Mutations in a minibinder designed against a Bacteroidota ketosteroid isomerase homolog

The target was a ketosteroid isomerase homolog from Bacteroidota.

Target sequence: MPNARYLRTTSLFLFFIASLNFLAAQTYQGSSEDIDAILSNIRNFSTSVMNGDTQAIGMAYTADAKIFPNNRDIITGREAIIGYWTLPEGLSTKYHKITPEEINVLGDEAYDYGYYEGTTLRADGSESSWKGKYVIIWRKVKGEWKIYLDIWNAIRE

Starting binder sequence: MSEKEELDRAERLYNIAADILERRKRGEPPSESEDAKSPAGLAIQKMSDEELEKLIRYLQMFYGL

Modelled complex:
């Protein structure tokens, strides 16, 4: 017959399992390989934005991706999205950061949502800082996670 | 002007310019809204499509709209 030590050990084990499941449900769901790849691609995207590397930005998207700017028609396709990310003359992105809140991998598709923030710099040294929230649908294409759908809106103070 | 007031103004100008450009693309007449008939709206309505695209992109990218 099991003694009191086994019952206490079993209770600690169940508490640990419940705690682990709770943490997984609040943040990321998917293999660690897929989650790490998506997180890496999110960081690389911000680096490309800050470098003005519109070709790298375009390659972060699927060829048929869509973006959803406020009060404008949907922009479709990698070439048009590169155009969107090509800054007007005299502007540069001083700072850009994406902070995912939830990532869920569902086979070869995933979704994530979170917050973004950044700072745009003018040639005269003036700047504007901004922030907002986003939803992204990802697709795994030839083993790589790429952005398929990307919608955002600003947060005002 | 405060940062909030500047941002609010930029967003209003963005929405006016975007509405005008999208209506032109659809062949629609100008909006009858108060914003469209404001002094800023009337001035923006005089801009070419190319000038509107540049204004919209500038407002969007600088202010994070």
């Amino acid at each position: 017959m099991p003694n009191a030590r086994y019952l206490r050990t079993t209770s600690l084990f169940l508490f640990f399992i419940a705690s682990l499941n709770f943490l997984a449900a609040q943040t990321y769901q998917g293999s660690s390989e897929d989650i790490d790849a998506i997180l890496s691609n999110i960081r690389n995207f911000s680096t490309s934005v800050m470098n003005g590397d519109t070709q790298a930005i375009g390659m972060a998207y699927t060829a048929d991706a869509k973006i959803f700017p406020n009060n404008r028609d949907i922009i479709t396709g990698r070439e048009a999205i590169i155009g969107y990310w090509t800054l007007p003359e005299g502007l540069s992105t001083k700072y850009h950061k994406i902070t995912p809140e939830e990532i869920n991998v569902l086979g070869d598709e995933a979704y994530d949502y979170g917050y973004y923030e950044g700072t745009t710099l003018r040639a005269d040294g003036s700047e504007s800082s901004w922030k907002g929230k986003y939803v992204i649908i990802w697709r795994k294409v030839k083993g790589e996670w790429k952005i398929y759908l990307d919608i955002w809106n600003a947060i005002r103070e | 002007m405060s940062e909030k007031e500047e941002l609010d103004r930029a967003e209003r100008l963005y929405n006016i310019a975007a509405d005008i450009l999208e209506r032109r693309k659809r062949g629609e007449p100008p909006s009858e809204s108060e914003d469209a008939k404001s002094p800023a709206g009337l001035a923006i309505q005089k801009m070419s499509d190319e000038e509107l695209e540049k204004l919209i992109r500038y407002l969007q990218m600088f202010y994070g709209l």

All structures and all effects of mutations were inferred from computational predictions, and none was measured.

Mutant 1. Leu65Tyr, in the binder's C-terminal loop, was predicted to diminish binding greatly relative to the starting design. Leu65 had only grazed target Trp152 and Arg156. Tyr65 lay against target Trp85 and Trp130, and its backbone formed hydrogen bonds with target Tyr84 and Trp152. Elsewhere, binder helix 3 lost the hydrogen bonds from Arg57 to the target Thr86 backbone and from Tyr58 to target Arg122, along with the contact between Met61 and target Tyr84. Accommodating the larger ring may have shifted this helix. The mutation was discarded.

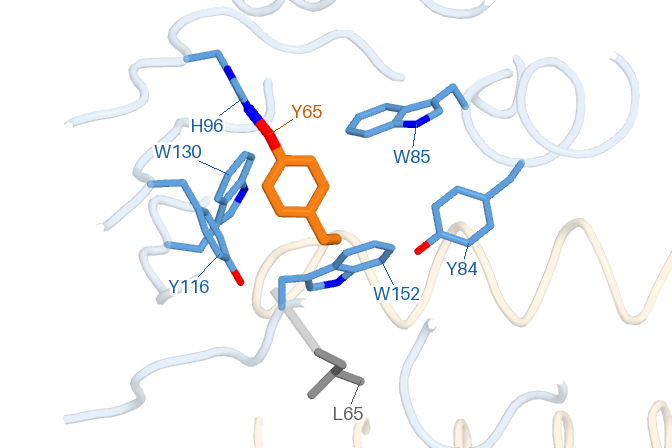
Leu65Tyr near target Tyr84, Trp85, Trp130 and Trp152, with the old binder overlaid on the new pose, the old side chain gray, the new one orange and target residues blue. Only one of the repeated predictions is pictured each time, with dashes for its possible hydrogen bonds; a bond that most other predictions lack is treated as absent in the text.

Mutant 2. Met61Gln, in helix 3, was predicted to be neutral. Met61 had rested against target Tyr84, Trp85, Leu87 and Pro88, with its backbone hydrogen-bonded to target Thr120. Gln61 kept the Leu87, Pro88 and Thr120 interactions and replaced the packing against the aromatic residues with a hydrogen bond to the Tyr84 backbone. The polar gain may have roughly offset the nonpolar loss. Met61 was retained.

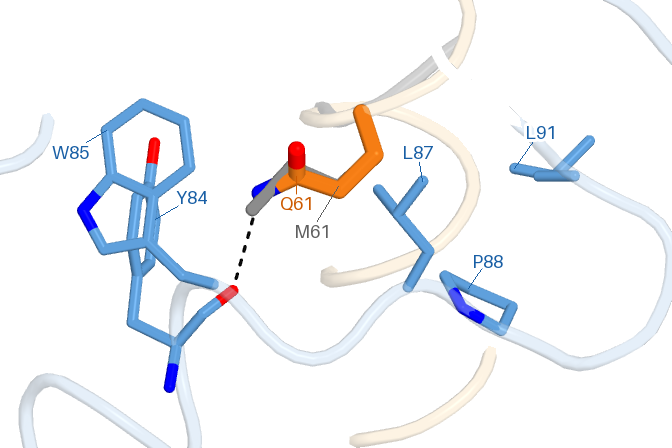
Met61Gln with target Tyr84, Trp85, Leu87, Pro88 and Leu91.

Mutant 3. Phe62Thr, in helix 3, was predicted to be deleterious. The phenylalanine ring had covered a surface formed by the target strand residues Leu91, Thr120, Arg122, Glu127 and Ser128. Thr62 made only main-chain hydrogen bonds, to target Thr120 and Ser128. Binder Glu6 and Tyr63 gained polar contacts with target Arg122, but these apparently could not replace a broad, flat side chain. The mutation was not kept.

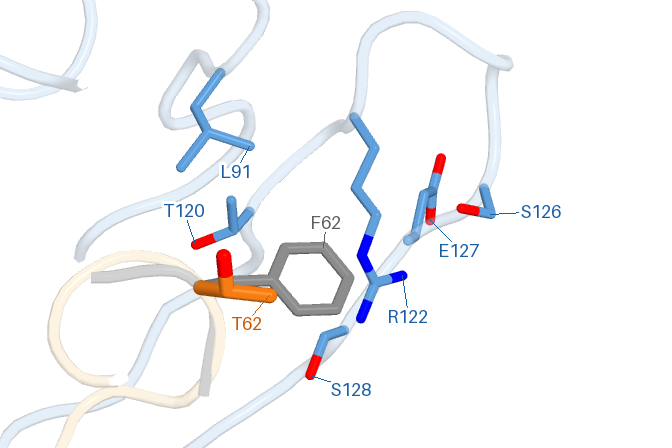
Phe62Thr with target Leu91, Thr120, Arg122, Glu127 and Ser128.

Mutant 4. Lys4Glu in helix 1 and Phe62Arg in helix 3 were together predicted to diminish binding sharply. Position 4 was only marginally in contact with the target's C-terminal end in either form. Arg62 kept the backbone hydrogen bond to target Ser128 but packed only against target Arg122, bringing like charges together. Binder Arg57 and Tyr58 again lost their hydrogen bonds. The lost ring and the repulsion were plausible causes, although the mutations were not separated here. Both were dropped.

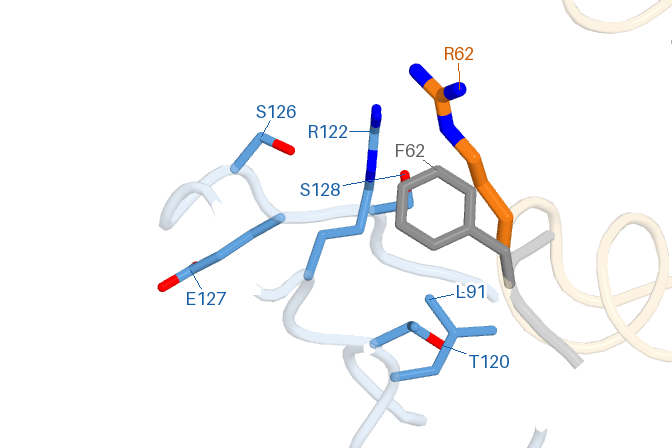
Phe62Arg with target Leu91, Thr120, Arg122, Glu127 and Ser128.

Mutant 5. Met61Leu, in helix 3, was predicted to leave binding essentially unchanged. The shorter, branched leucine kept methionine's contacts with target Trp85, Leu87 and Thr120 but no longer packed against Tyr84 or Pro88. As with glutamine, this part of the target seemed to tolerate another medium-sized side chain. The starting design remained the best design so far.

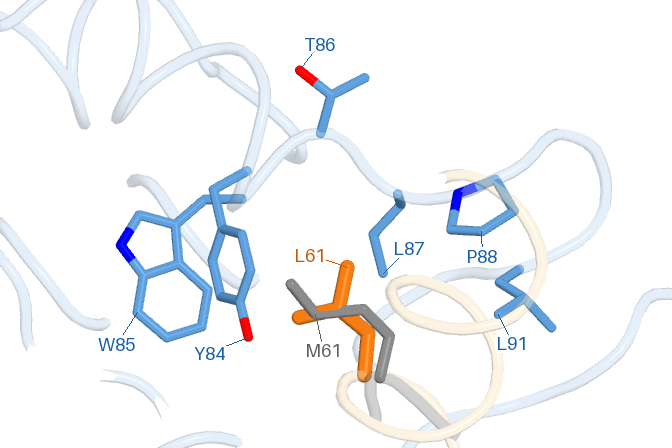
Met61Leu with target Tyr84, Trp85, Leu87, Pro88 and Leu91.

Mutant 6. Leu21Tyr in helix 1 and Phe62Tyr in helix 3 were together predicted to boost binding. Leu21 had hardly reached target Arg72, whereas Tyr21 lay against it, a pairing that suits an aromatic ring and a flat, positive guanidinium group. Tyr62 preserved the phenylalanine's contacts and added a hydrogen bond to the target Glu127 backbone. Around target Arg72, binder Lys25 no longer brought a like charge close, and binder Glu53 lost its salt bridge. Either tyrosine could have supplied the benefit. Both were carried forward in what became the best design so far.

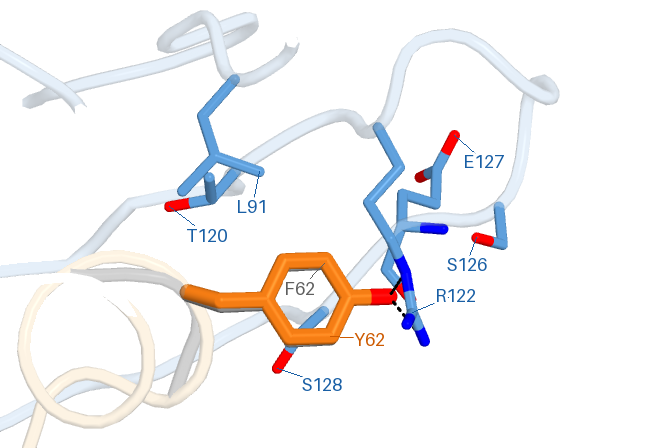
Phe62Tyr with target Leu91, Thr120, Arg122, Glu127 and Ser128.

Mutant 7. Glu53Asp, in helix 3, was predicted to be neutral. Glu53 no longer made a consistent contact with the target, and neither did the shorter aspartate. Shortening an unengaged side chain while keeping its charge probably altered little. Glu53 was retained.

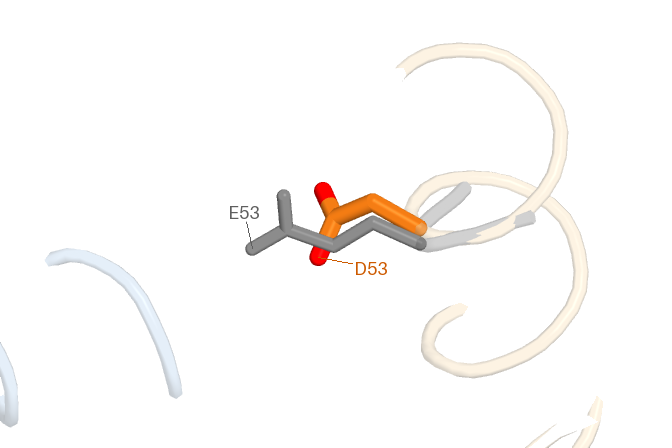
Glu53Asp, with no target residue near enough to be drawn.

Mutant 8. Tyr14Phe in helix 1 and Leu65Gly in the terminal loop were together predicted to be strongly deleterious. Phe14 sat against target Asn70 and Asn71 but lacked the hydroxyl that had bonded to the Asn70 backbone. Gly65 replaced leucine's slight contact with target Trp152 with a main-chain hydrogen bond to it. Helix 3 contacts also shifted, with Tyr58 losing its hydrogen bond to target Arg122 and Met61 leaving target Tyr84 and Pro88. The missing hydroxyl, a more flexible terminus or both may have been responsible. Neither mutation was kept.

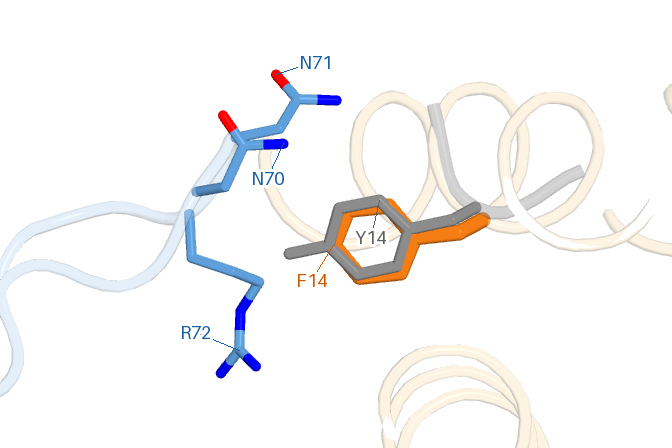
Tyr14Phe with target Asn70, Asn71 and Arg72.

Mutant 9. Asp19Glu, in helix 1, had no appreciable predicted effect on binding. Asp19 had only brushed target Asn71, and Glu19 made no lasting contact. The position appeared to lie at the margin of the interface, and Asp19 stayed.

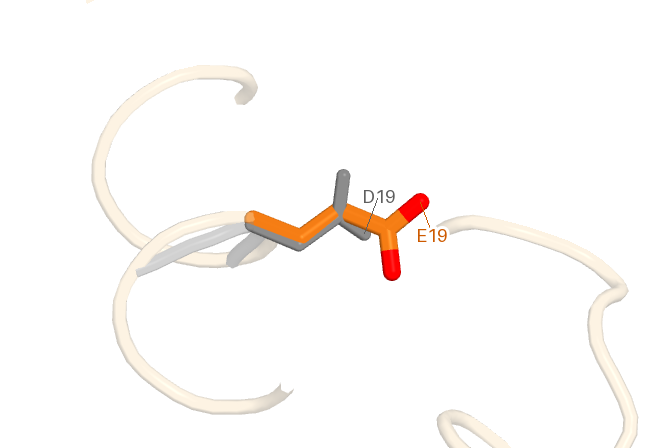
Asp19Glu, with no target residue within drawing range.

Mutant 10. Tyr58Leu and Tyr62Asp, both in helix 3, were predicted to diminish binding greatly. Leu58 still met target Leu91 but could not make tyrosine's hydrogen bond to target Arg122. Asp62 contacted Arg122 and formed a salt bridge with it, but gave up the packing against target Leu91, Thr120, Glu127 and Ser128 and the bond to the Glu127 backbone. A complementary charge was apparently a poor substitute for the pair of rings. Both mutations were discarded.

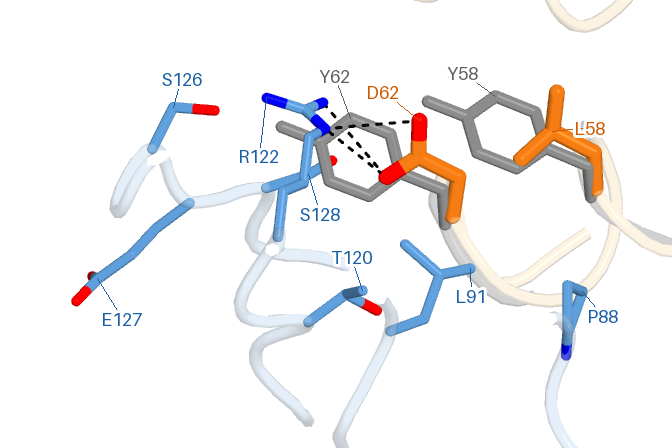
Tyr58Leu and Tyr62Asp with target Pro88, Leu91, Thr120, Arg122 and Glu127.

Mutant 11. Met61His, in helix 3, was predicted to be beneficial. In the best design so far, Met61 had contacted target Tyr84, Leu87 and Pro88. His61 lay against Tyr84, Trp85 and Leu87, formed a hydrogen bond to the Tyr84 backbone and kept the main-chain bond to target Thr120. Binder Arg57 also gained contact with target Pro88, and binder Tyr58 with target Arg122. Glutamine had made the Tyr84 hydrogen bond without benefit in an earlier background, so histidine's advantage may lie in combining that bond with a compact ring that fits against the aromatic residues. This mutant became the best design so far.

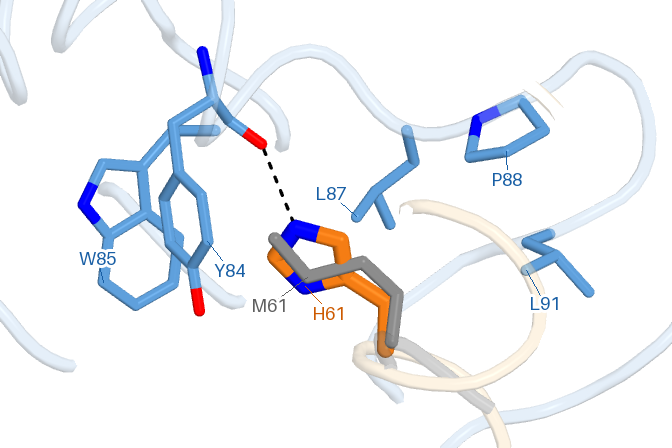
Met61His with target Tyr84, Trp85, Leu87, Pro88 and Leu91.

Mutant 12. Asn15Thr, in helix 1, was predicted to be neutral. Asn15 had formed a hydrogen bond with target Asn71, which the shorter threonine scarcely reached. That bond probably contributed little, as is common where water can replace a polar partner. Asn15 was retained.

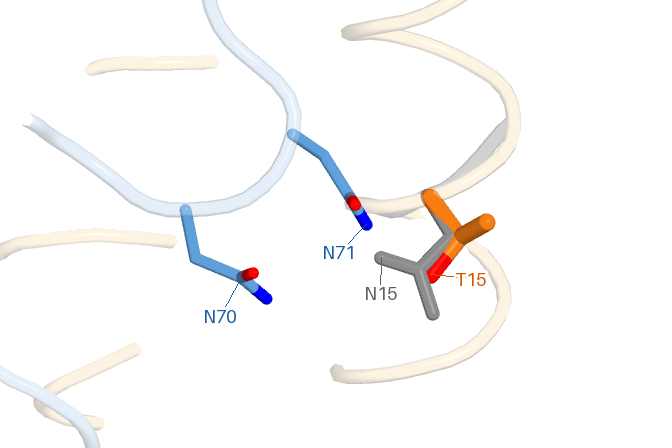
Asn15Thr with target Asn70 and Asn71.

Mutant 13. Tyr62Arg, in helix 3, was predicted to diminish binding. Of the target residues that tyrosine had covered, arginine contacted only the like-charged Arg122, and the hydrogen bonds to Glu127 and Ser128 disappeared. Binder Tyr58 also lost its hold on target Arg122. Made alone this time, the substitution supported the inference that this surface favors a ring over a flexible, positive side chain. It was not kept.

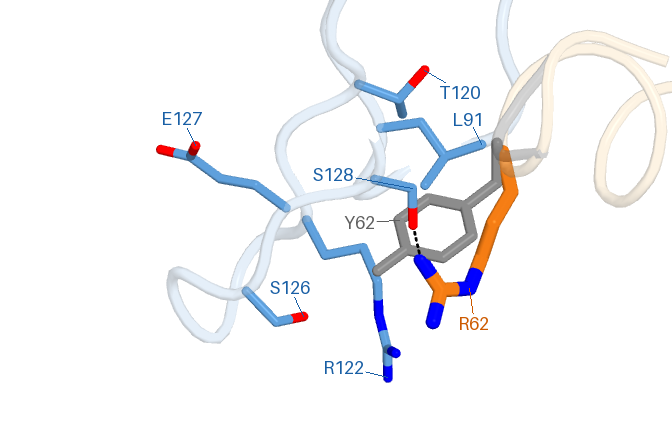
Tyr62Arg with target Leu91, Thr120, Arg122, Glu127 and Ser128.

Mutant 14. Tyr63Asp, in helix 3, was predicted to be highly deleterious. Tyr63 had made only glancing contact with target Ser128 and Trp130, whereas Asp63 formed a salt bridge and a main-chain hydrogen bond with target Arg156. However, binder Tyr58 separated from target Arg122, and binder Tyr62 from target Leu91. Tyr63 may help to position these rings, or the new pairing may have drawn them away. Tyr63 stayed.

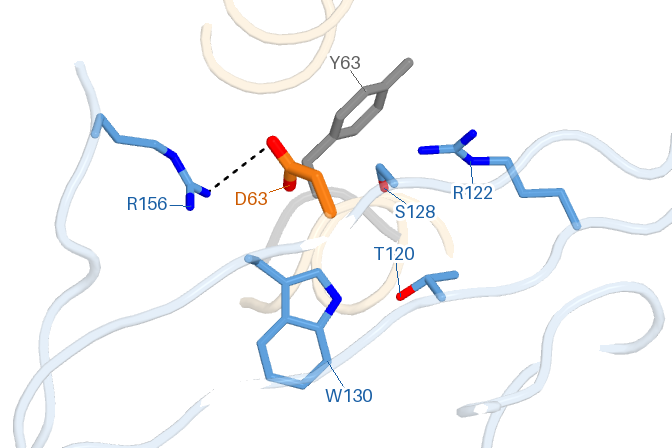
Tyr63Asp with target Arg122, Ser128, Trp130 and Arg156.

Mutant 15. Tyr14Leu in helix 1 and His61Trp in helix 3 were together predicted to diminish binding severely. Leu14 lost tyrosine's packing and hydrogen bond at target Asn70 and only skimmed Asn71. Trp61 kept histidine's packing partners and added target Pro88, but lost the hydrogen bond to the Tyr84 backbone. Binder Ala18, Glu22 and Ile56 all ceased to pack against target Arg72. The smaller residue at 14 or the bulkier one at 61 may have tilted the binder away from that loop. Both were dropped.

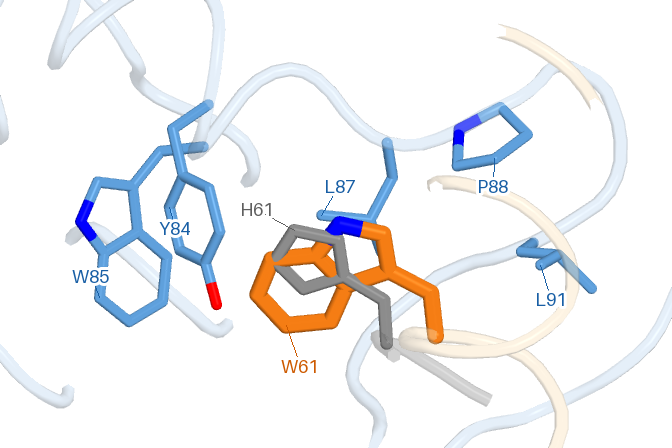
His61Trp with target Tyr84, Trp85, Leu87, Pro88 and Leu91.

Mutant 16. Gln60Ala, in helix 3, was predicted to boost binding. Gln60 had pressed against target Tyr84, which Ala60 touched only lightly. Binder Lys54 and Tyr58 gained contact with target Pro88, while Tyr58 stopped packing against target Arg122 but kept its hydrogen bond. The small, helix-favoring alanine may have let helix 3 settle more closely against the Pro88 loop, although the contacts did not establish this. The mutation was carried into a new best design so far.

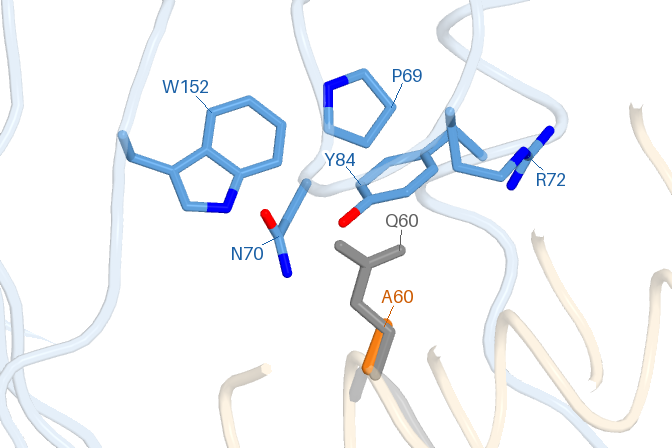
Gln60Ala with target Pro69, Asn70, Arg72, Tyr84 and Trp152.

Mutant 17. Leu7Tyr and Asp8Glu, both in helix 1, were jointly predicted to be neutral. Tyr7 lay against target Arg156 as leucine had. Glu8 did not keep aspartate's salt bridge with Arg156, and binder Lys4 no longer sat near that like charge. These contacts with the target's tail may have mattered little, or the changes may have canceled. Neither mutation was adopted.

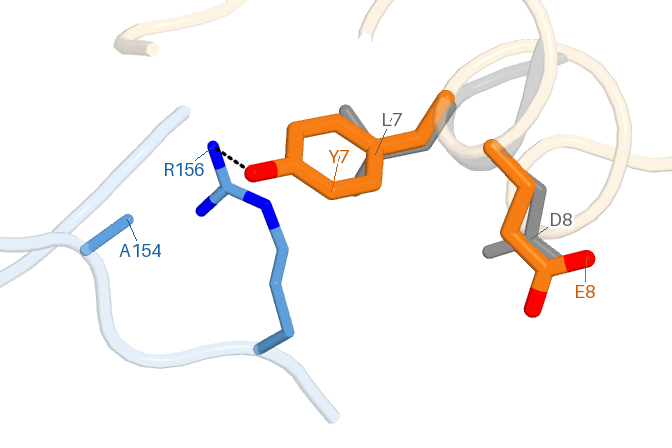
Leu7Tyr and Asp8Glu with target Ala154 and Arg156.

Mutant 18. Tyr58Phe and Tyr62Gln, both in helix 3, were predicted to be strongly deleterious. Phe58 still lay against target Pro88 and Leu91 but lacked the hydroxyl that had bonded to target Arg122. Gln62 retained only packing against Arg122 and the main-chain bond to target Ser128, losing tyrosine's wider coverage and its hydrogen bonds to Arg122 and Glu127. The result was consistent with the other losses of the ring at 62, but the share due to Phe58 was unknown. Both were discarded.

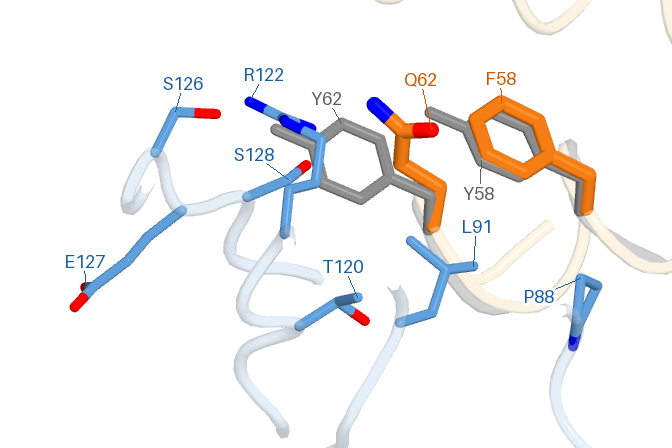
Tyr58Phe and Tyr62Gln with target Pro88, Leu91, Thr120, Arg122 and Glu127.

The best design overall was mutant 16, which carried Leu21Tyr, Gln60Ala, Met61His and Phe62Tyr. Its interface was modelled with confidence, and it was predicted to bind far better than the starting design.

Final binder sequence: MSEKEELDRAERLYNIAADIYERRKRGEPPSESEDAKSPAGLAIQKMSDEELEKLIRYLAHYYGL

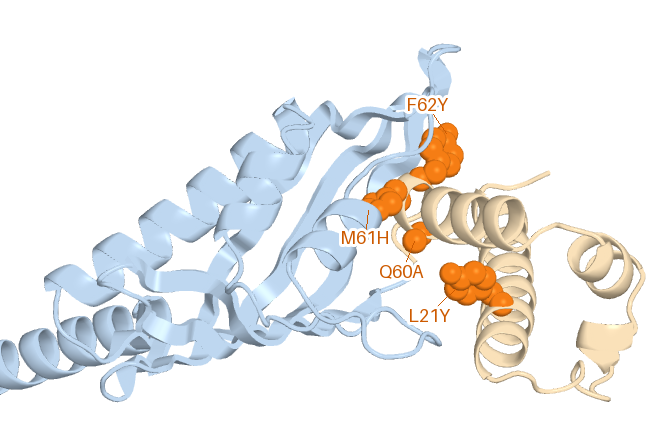
The final complex, with the target in pale blue, the binder in pale orange and side chains that differ from the start as orange spheres.

The predictions favored an interface centered on the end of binder helix 3. Position 62 called for an aromatic ring across target Leu91, Thr120, Arg122, Glu127 and Ser128, with tyrosine adding hydrogen bonds. At 61, histidine was preferred against target Tyr84, Trp85 and Leu87, and at 60, alanine was preferred to glutamine. Tyr58 linked target Pro88 and Leu91 to Arg122, and its hydrogen bond to Arg122 was absent from most deleterious mutants. On helix 1, the favored design placed Tyr14 at the target Asn70 backbone and Tyr21 and Glu22 against target Arg72, although the separate contributions of these residues and of Tyr58 were not isolated. Binder positions 7, 8, 15, 19 and 53 tolerated the substitutions tried.

The predictions argued against replacing the ring at 62 with a small, polar or charged side chain, and against removing the tyrosines at 14 and 58. They also disfavored aspartate at 63 and tyrosine at 65, where new contacts came at the expense of existing ones along helix 3.